Designing a minibinder against a UspA domain-containing protein from a Thermoprotei archaeon

Target sequence: MRILTVVSESSSKSIKLAVELAKLTRGSLVFMYVLRRGVVRGRRVCIDALVPAEEGIQVHAPFSGLFKRLTVAAFEKLEECLALAREEGVEAKVVVCEGEYAPTVAEEARKGYDLVVLSYVKLDKPLREVLERITAPALLVKEAYPD

Starting binder sequence: MIKIPYATPEEIEGGYGLAPKNDKDKPFFFVLSNGKLYGVELEYDEDDNLKPAEEISPELQKEMQEAFDKNPNLKEIVEALKKYEEEN

Folding the sequences together gives this model.
Amino acid sequence: MRILTVVSESSSKSIKLAVELAKLTRGSLVFMYVLRRGVVRGRRVCIDALVPAEEGIQVHAPFSGLFKRLTVAAFEKLEECLALAREEGVEAKVVVCEGEYAPTVAEEARKGYDLVVLSYVKLDKPLREVLERITAPALLVKEAYPD
Amino acid sequence: MIKIPYATPEEIEGGYGLAPKNDKDKPFFFVLSNGKLYGVELEYDEDDNLKPAEEISPELQKEMQEAFDKNPNLKEIVEALKKYEEEN
Repeated sequence: MRILTVVSESSSKSIKLAVELAKLTRGSLVFMYVLRRGVVRGRRVCIDALVPAEEGIQVHAPFSGLFKRLTVAAFEKLEECLALAREEGVEAKVVVCEGEYAPTVAEEARKGYDLVVLSYVKLDKPLREVLERITAPALLVKEAYPD
Repeated sequence: MIKIPYATPEEIEGGYGLAPKNDKDKPFFFVLSNGKLYGVELEYDEDDNLKPAEEISPELQKEMQEAFDKNPNLKEIVEALKKYEEEN
């Protein structure tokens, strides 16, 4: 089973669940982070970095302009994702994209994924737009409210 | 074939949503809560956000059941989620 997991700085439950699902299904993960810079000419840029559990983001990511634009919190979250996948013996990679959220997620989701894991706090319009555009099943994971 | 029951607000809040691929005007998803599978039909609110409908149409209920029965990935995901909940 090939699983796409869309990650934000607040993702926690969704990451743990995605890694466990990949483990139980003997599948693989892609952790996707979307840089939301508003409307950027409608162009989408993705950087694929296949990261084995041993290597970590730091081996691959410093060579990309998109990676330089990650906040410290986003960088740390992606490292946490890969560390958990490594601990559980799950094959994983990171994809960093820039663009409008729903079209960007949907374009990646068309690349042969069996499941898309999405976290949410509210069933809002961006989440609706993702669900309307993707052709793969989506697992919706409600994250705790920040206090 | 066992009908998939409709979720209450409590099942939605405490569960995981599983949305099959859907090219219909009204999206739906399954909710897995405490190892049991429920259905939720979604509708649009005033702000174009999604909200759970109060009831499910008979046509969509049939579609939900068929989507679950015909997709081995959904069954595998449900079984994996049940196992995850048992361990946590």

All structures and effects on binding described here are a model's predictions, presumably reasonable guesses, and none has been measured.

1. The first candidate is Y84K/E87W, in the binder's third helix. Y84 rests against the target's L17 and E20, while E87 lies near the like charge of E20. If Y84K/E87W is introduced, the predicted verdict for binding is impairment. The complex cannot be modelled with confidence, so the new contacts are unknown. Losing the aromatic ring may be costly, but the tryptophan could also be responsible. The starting design is retained.

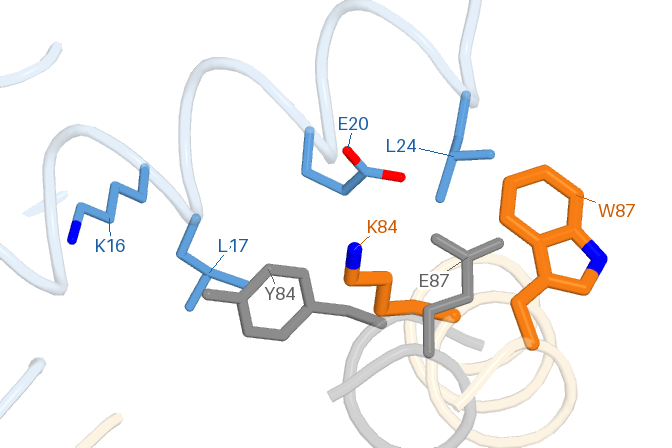
Y84K/E87W near target K16, L17, E20 and L24, with old side chains in gray, new ones in orange and target residues in blue. The close-ups each come from a single predicted structure, whose polar contacts are dashed; the text counts only contacts that most of the models share.

2. P20A changes a proline in the binder's first strand that only grazes target P137. Placed in the starting design, it shifts predicted binding strongly in the favorable direction. A20 has no lasting contact of its own, but neighboring K21 gains hydrogen bonds to the target backbone at E132 and I134. Some packing is lost, including that of binder F29 against target L140. Proline restricts backbone geometry, so its removal may let the strand settle more comfortably. P20A is carried forward.

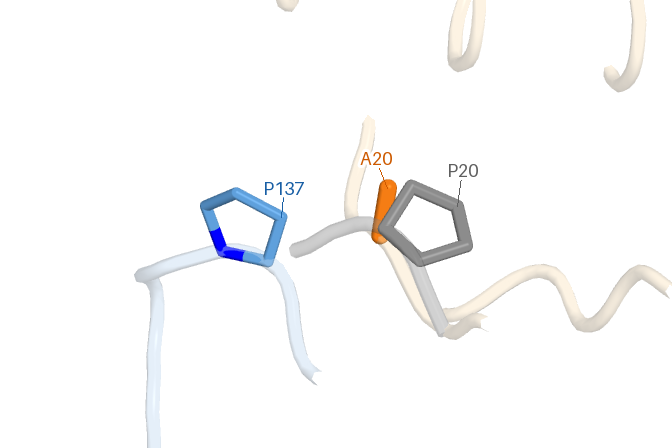
P20A beside target P137.

3. Binder G17, in the same strand, forms a backbone hydrogen bond with target L140 and has no side chain to offer. Variant G17I, assessed against the target, gives a gain in predicted affinity. Isoleucine preserves the bond and adds nonpolar contact with L140. Its branched side chain also suits a strand better than flexible glycine does, so both packing and conformation probably help. G17I joins the best design so far.

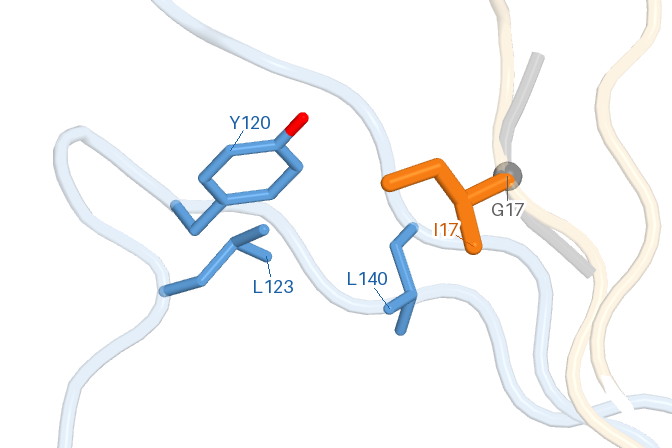
G17I with target Y120, L123 and L140.

4. The next candidate is K21L/I77Q. Binder K21 now hydrogen-bonds to the target backbone at L131, E132 and I134, and I77, in the third helix, lies against target M1 and L115. If we introduce these substitutions, what we expect to see is much looser binding. The leucine touches target T135 but cannot make the lysine's hydrogen bonds. The glutamine keeps the isoleucine's neighbors and bonds to the backbone of target D114, yet places a polar group in a nonpolar patch. Either change could explain the loss, and neither is kept.

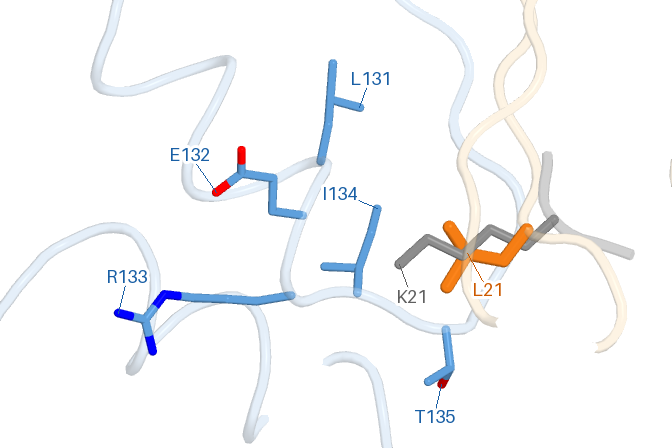
K21L with target L131, E132, R133, I134 and T135.

5. In A19K/L42F, the first-strand alanine has a backbone hydrogen bond to target A138, whereas the fourth-strand leucine makes no consistent target contact. If the pair is introduced, the computed verdict for binding is improvement. K19 retains the A138 bond, lies along target L131 and hydrogen-bonds to the backbone of L131 and I134, while binder K21 gives up its bonds to this region. F42 reaches target L123. A lysine suits backbone carbonyls near the end of a helix, and a phenyl ring suits a leucine, but their contributions cannot be separated. Both are carried forward.

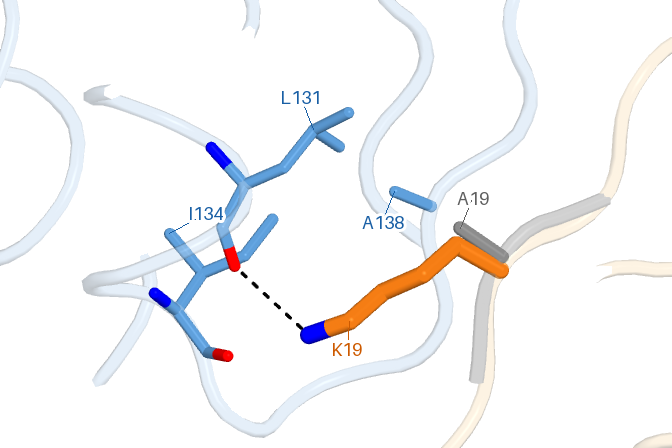
A19K with target L131, I134 and A138.

6. D48E/E87H alters two acidic binder residues. D48, in the fifth strand, forms a salt bridge with target K125 and hydrogen-bonds through its backbone to R128, and E87 sits near target E20. Placed in the best design so far, the pair leaves predicted binding about where it was. The longer E48 bridges to R128 as well as K125, and H87 has no regular partner. These charges may be too exposed to water to matter much. The candidate is set aside.

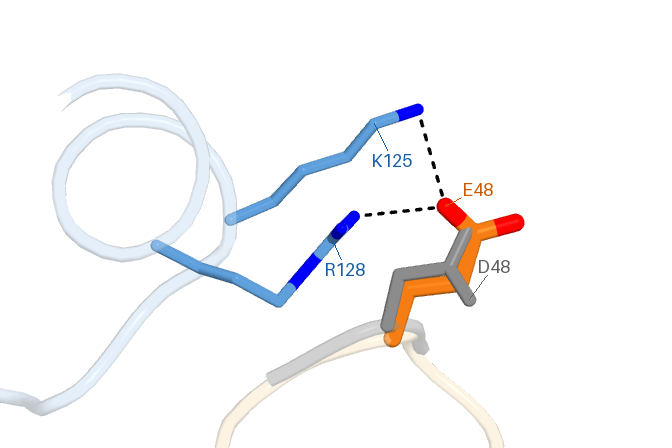
D48E with target K125 and R128.

7. F28L shrinks a residue of the binder's second strand that has no persistent contact with the target. This variant shows essentially no change in computed affinity. Leucine also stays clear of the target and presumably serves the binder's fold about as well. F28 remains.

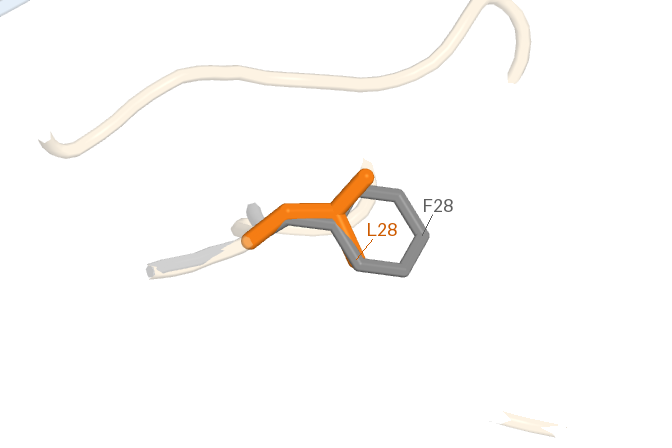
F28L, with no target residue close enough to be drawn.

8. F42E/L50Y changes two binder residues that meet target L123. F42 touches its side chain, while L50, in the fifth strand, pairs with its backbone and leans against target R128. If we introduce both substitutions, the model shows much looser binding. E42 loses contact, and Y50 only brushes L123 and L131, without the backbone bond. The pose shifts, and binder I17 also loses a contact it had acquired with L123. A charge or a hydroxyl may be unwelcome in this nonpolar pocket, though the pair cannot show which. Both are discarded.

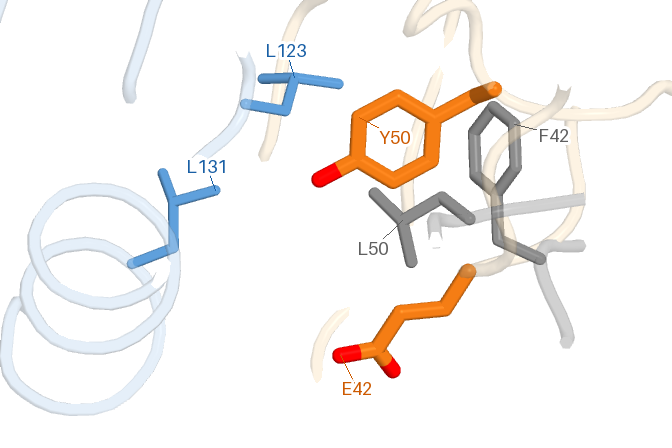
F42E/L50Y with target L123 and L131, the old binder laid onto the new pose.

9. L50M changes that fifth-strand leucine alone, with its backbone bond to target L123 and its contact with R128. If L50M is introduced, the predicted verdict is no appreciable change. Methionine keeps both interactions and extends to the side chains of L123 and L131, while binder Y44 loses its hydrogen bond to target E132. The site seems to accept another nonpolar residue without rewarding the extra reach. L50 stays.

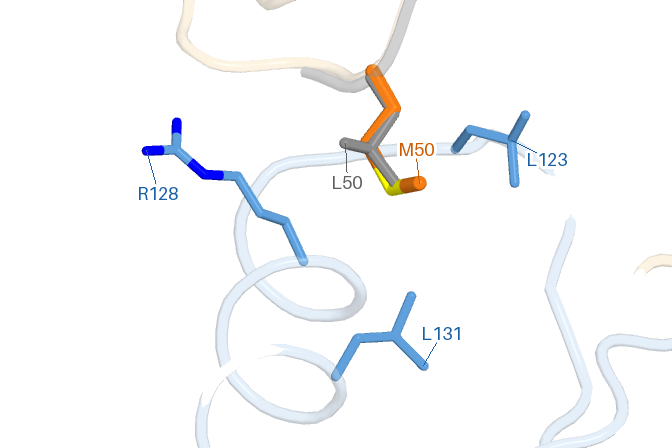
L50M with target L123, R128 and L131.

10. K83E reverses a charge in the binder's third helix, where the lysine lies against target L24. In the best design so far, it leaves modelled binding much as it was. Glutamate touches L24 too, suggesting that the contact uses the hydrocarbon stem of either side chain and is indifferent to the charge at its tip. K83 is retained.

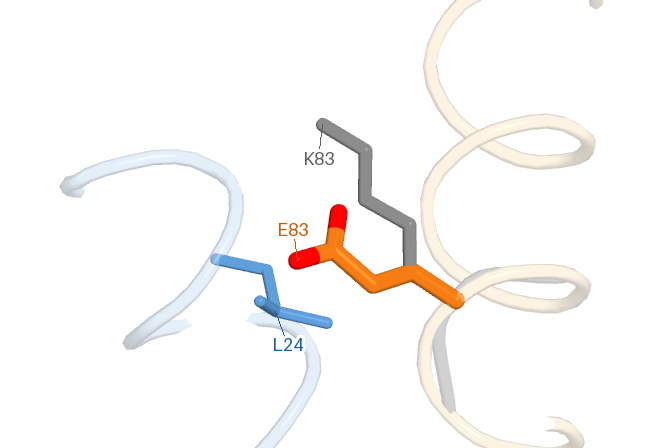
K83E beside target L24.

11. Binder E13, in the first helix, touches target K142 and forms a salt bridge with it. Variant E13N brings no real change in predicted affinity. Asparagine hydrogen-bonds to the same lysine, so a neutral polar partner appears sufficient here. The substitution is not adopted.

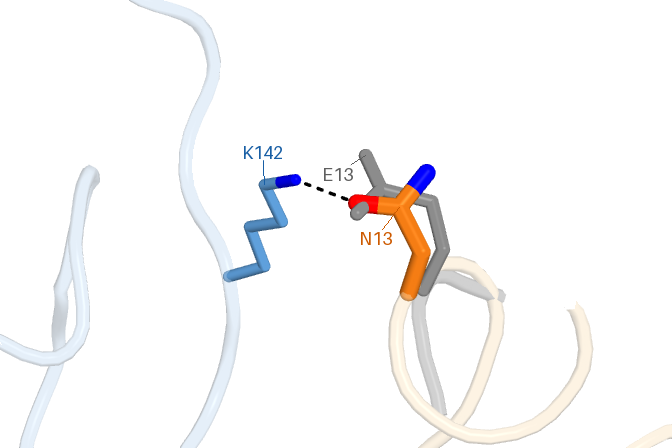
E13N beside target K142.

12. D48Y puts an aromatic ring in place of the binder aspartate that pairs with target K125 and bonds through its backbone to R128. If we introduce it, we expect to see roughly steady binding. The K125 interactions disappear, while the backbone bond to R128 survives. This suggests that the salt bridge contributes little. D48 stays in place.

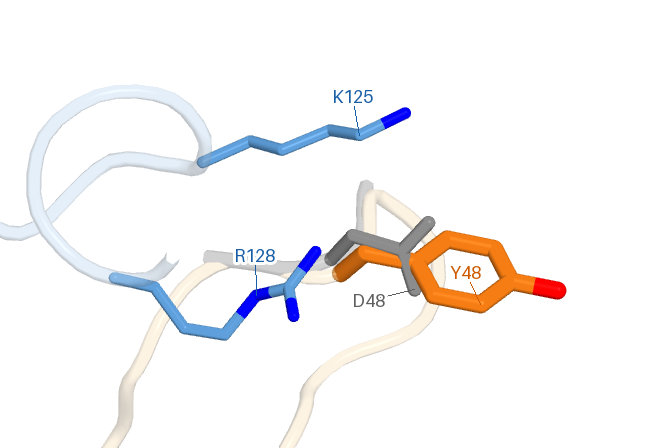
D48Y with target K125 and R128.

13. Y44F/L50F installs phenylalanines in the binder's fourth and fifth strands. Both original residues touch target R128, with Y44 also hydrogen-bonding to E132 and L50 to the backbone of L123. If the pair is introduced, the computed verdict is little or no change. F44 keeps the R128 contact but loses the E132 bond. F50 preserves the backbone pairing and spreads across target L123, D124, L127, R128 and L131. Gains and losses may cancel, but a ring can evidently fit at position 50, so bulk alone is unlikely to explain the F42E/L50Y result. Neither substitution is kept.

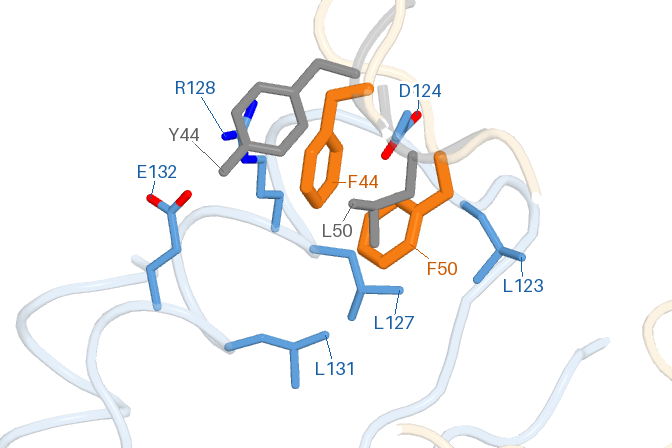
Y44F/L50F with target L123, D124, L127, R128, L131 and E132.

14. The next candidate is N49R/Y84G. Binder N49, in the fifth strand, touches target D124 and hydrogen-bonds to the backbone of K125, while Y84 covers target L17 and E20. Placed in the best design so far, the pair shifts predicted binding sharply for the worse. R49 merely skims target L123, and G84 scarcely reaches E20. Arginine may be too long to reproduce the asparagine's bond, while glycine removes the ring and tends to destabilize helices. Both candidates lacking Y84 fare poorly, although neither isolates it. This one is dropped.

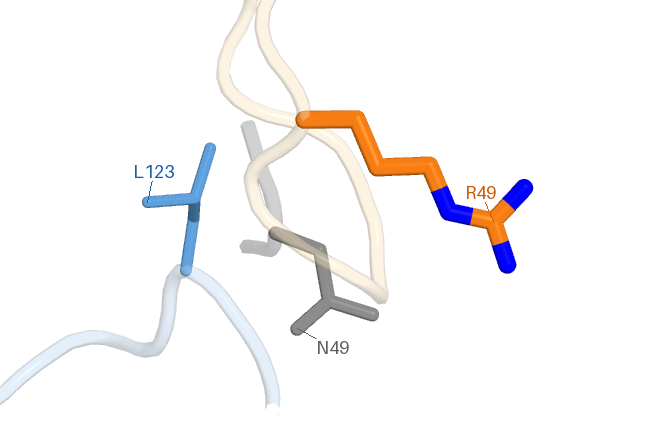
N49R near target L123, the old binder laid onto the new pose.

15. D48N neutralizes the binder aspartate that forms the salt bridge with target K125, while keeping its size. The variant shows about the same modelled affinity. As with tyrosine, contact with K125 is lost and the backbone bond to R128 persists, reinforcing the inference that this side chain matters little. D48 is retained.

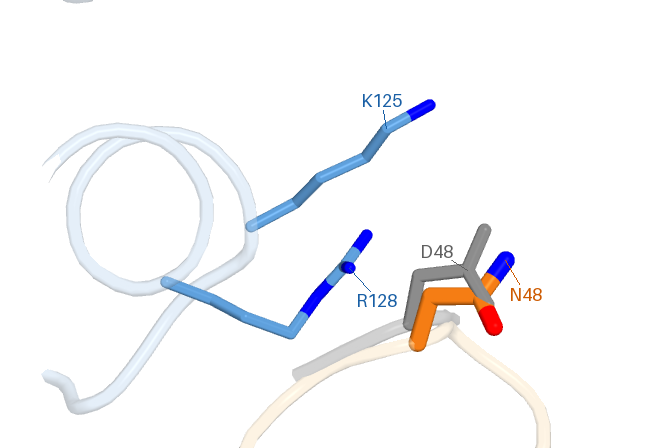
D48N with target K125 and R128.

16. E76N shortens a residue in the binder's third helix that rests against target M1 and T25. If we introduce it, the prediction is nearly steady binding. N76 only just reaches M1, and binder A80 loses its contact with target L24. These contacts probably lie at a forgiving edge of the interface. E76 remains.

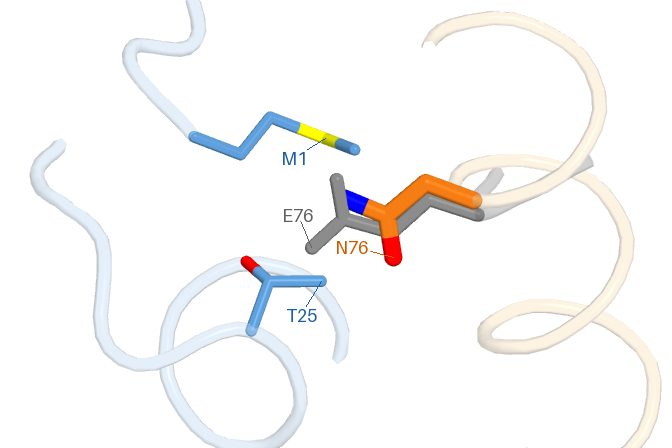
E76N with target M1 and T25.

17. I17V removes one carbon from the binder isoleucine that now touches both target L123 and L140 and pairs with the L140 backbone. If I17V is introduced, the predicted verdict is impairment. Valine keeps its interactions with L140 but falls short of L123. Since both residues favor strands, the likely difference is how fully they fill the nonpolar space, which also fits isoleucine's advantage over glycine. I17 is kept.

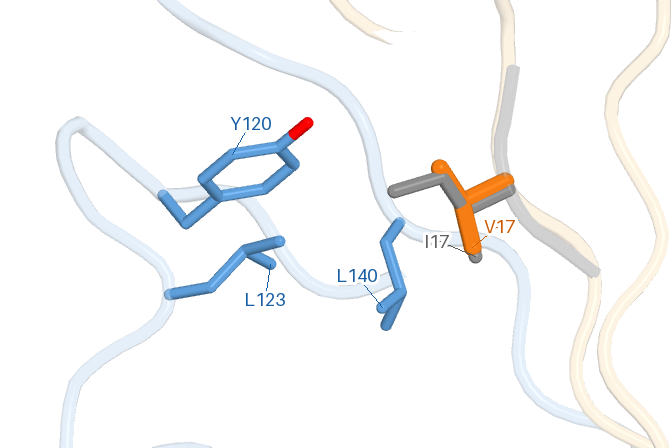
I17V with target Y120, L123 and L140.

18. E87D shortens the binder glutamate that sits near the negative charge of target E20. Placed in the best design so far, it leaves computed binding more or less where it was. Aspartate no longer approaches the target consistently. Together with the histidine tried earlier, this suggests that any repulsion here is minor. The substitution is not carried forward.

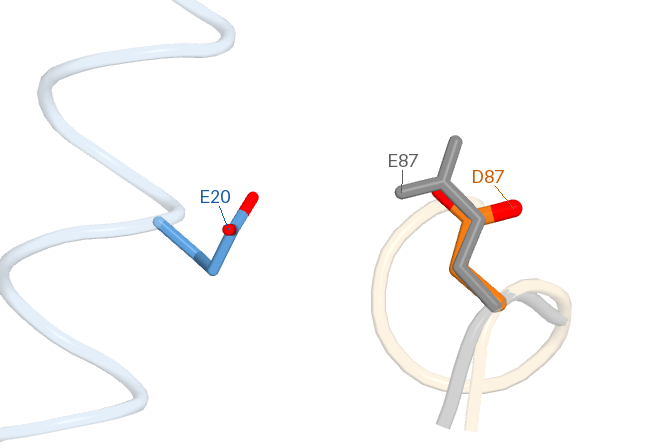
E87D near target E20.

The best design overall is the one reached with candidate 5, carrying G17I/A19K/P20A/L42F. It is predicted to bind far better than the starting design, and its interface is modelled with confidence.

Final binder sequence: MIKIPYATPEEIEGGYILKAKNDKDKPFFFVLSNGKLYGVEFEYDEDDNLKPAEEISPELQKEMQEAFDKNPNLKEIVEALKKYEEEN

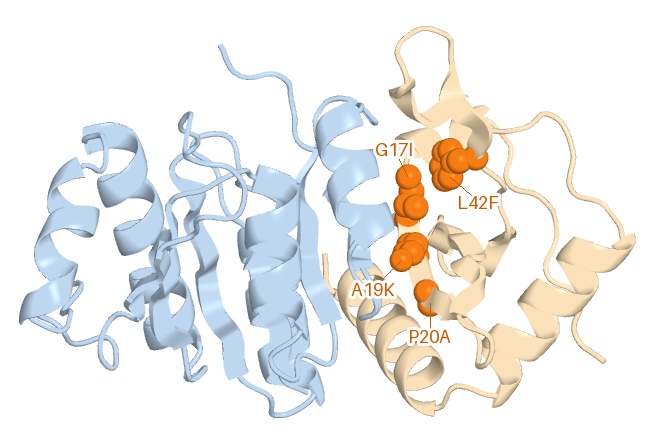
The whole final complex, with the target in pale blue, the binder in pale orange and the side chains that differ from the start as orange spheres.

Against this target, the predictions favor a binder strand that pairs with the target backbone at A138 and L140. Binder position 17 needs a nonpolar side chain long enough to reach both target L140 and L123, with isoleucine preferred to valine or glycine. Position 20 does much better as alanine than as proline. Lysine at 19, bonding to the target backbone at L131 and I134, is favored together with phenylalanine at 42, which touches target L123. Binder position 50 pairs with the L123 backbone and accepts leucine, methionine or, alongside Y44F, phenylalanine.

The binder's third helix covers a largely nonpolar surface, with I77 against target M1 and L115, L81 against L17, L21 and L139, and Y84 against L17 and E20. The predictions support preserving I77 and Y84, as well as binder N49 and K21, although each was changed only as part of a pair and L81 was never tested. They discourage F42E/L50Y and, more tentatively, any polar or very small replacement within these nonpolar patches. The charged binder positions 13, 48, 76, 83 and 87 tolerate some variation, but adding a salt bridge or relieving a repulsion there brings no predicted gain. What the models favor most is a well-seated strand with close nonpolar packing beside it.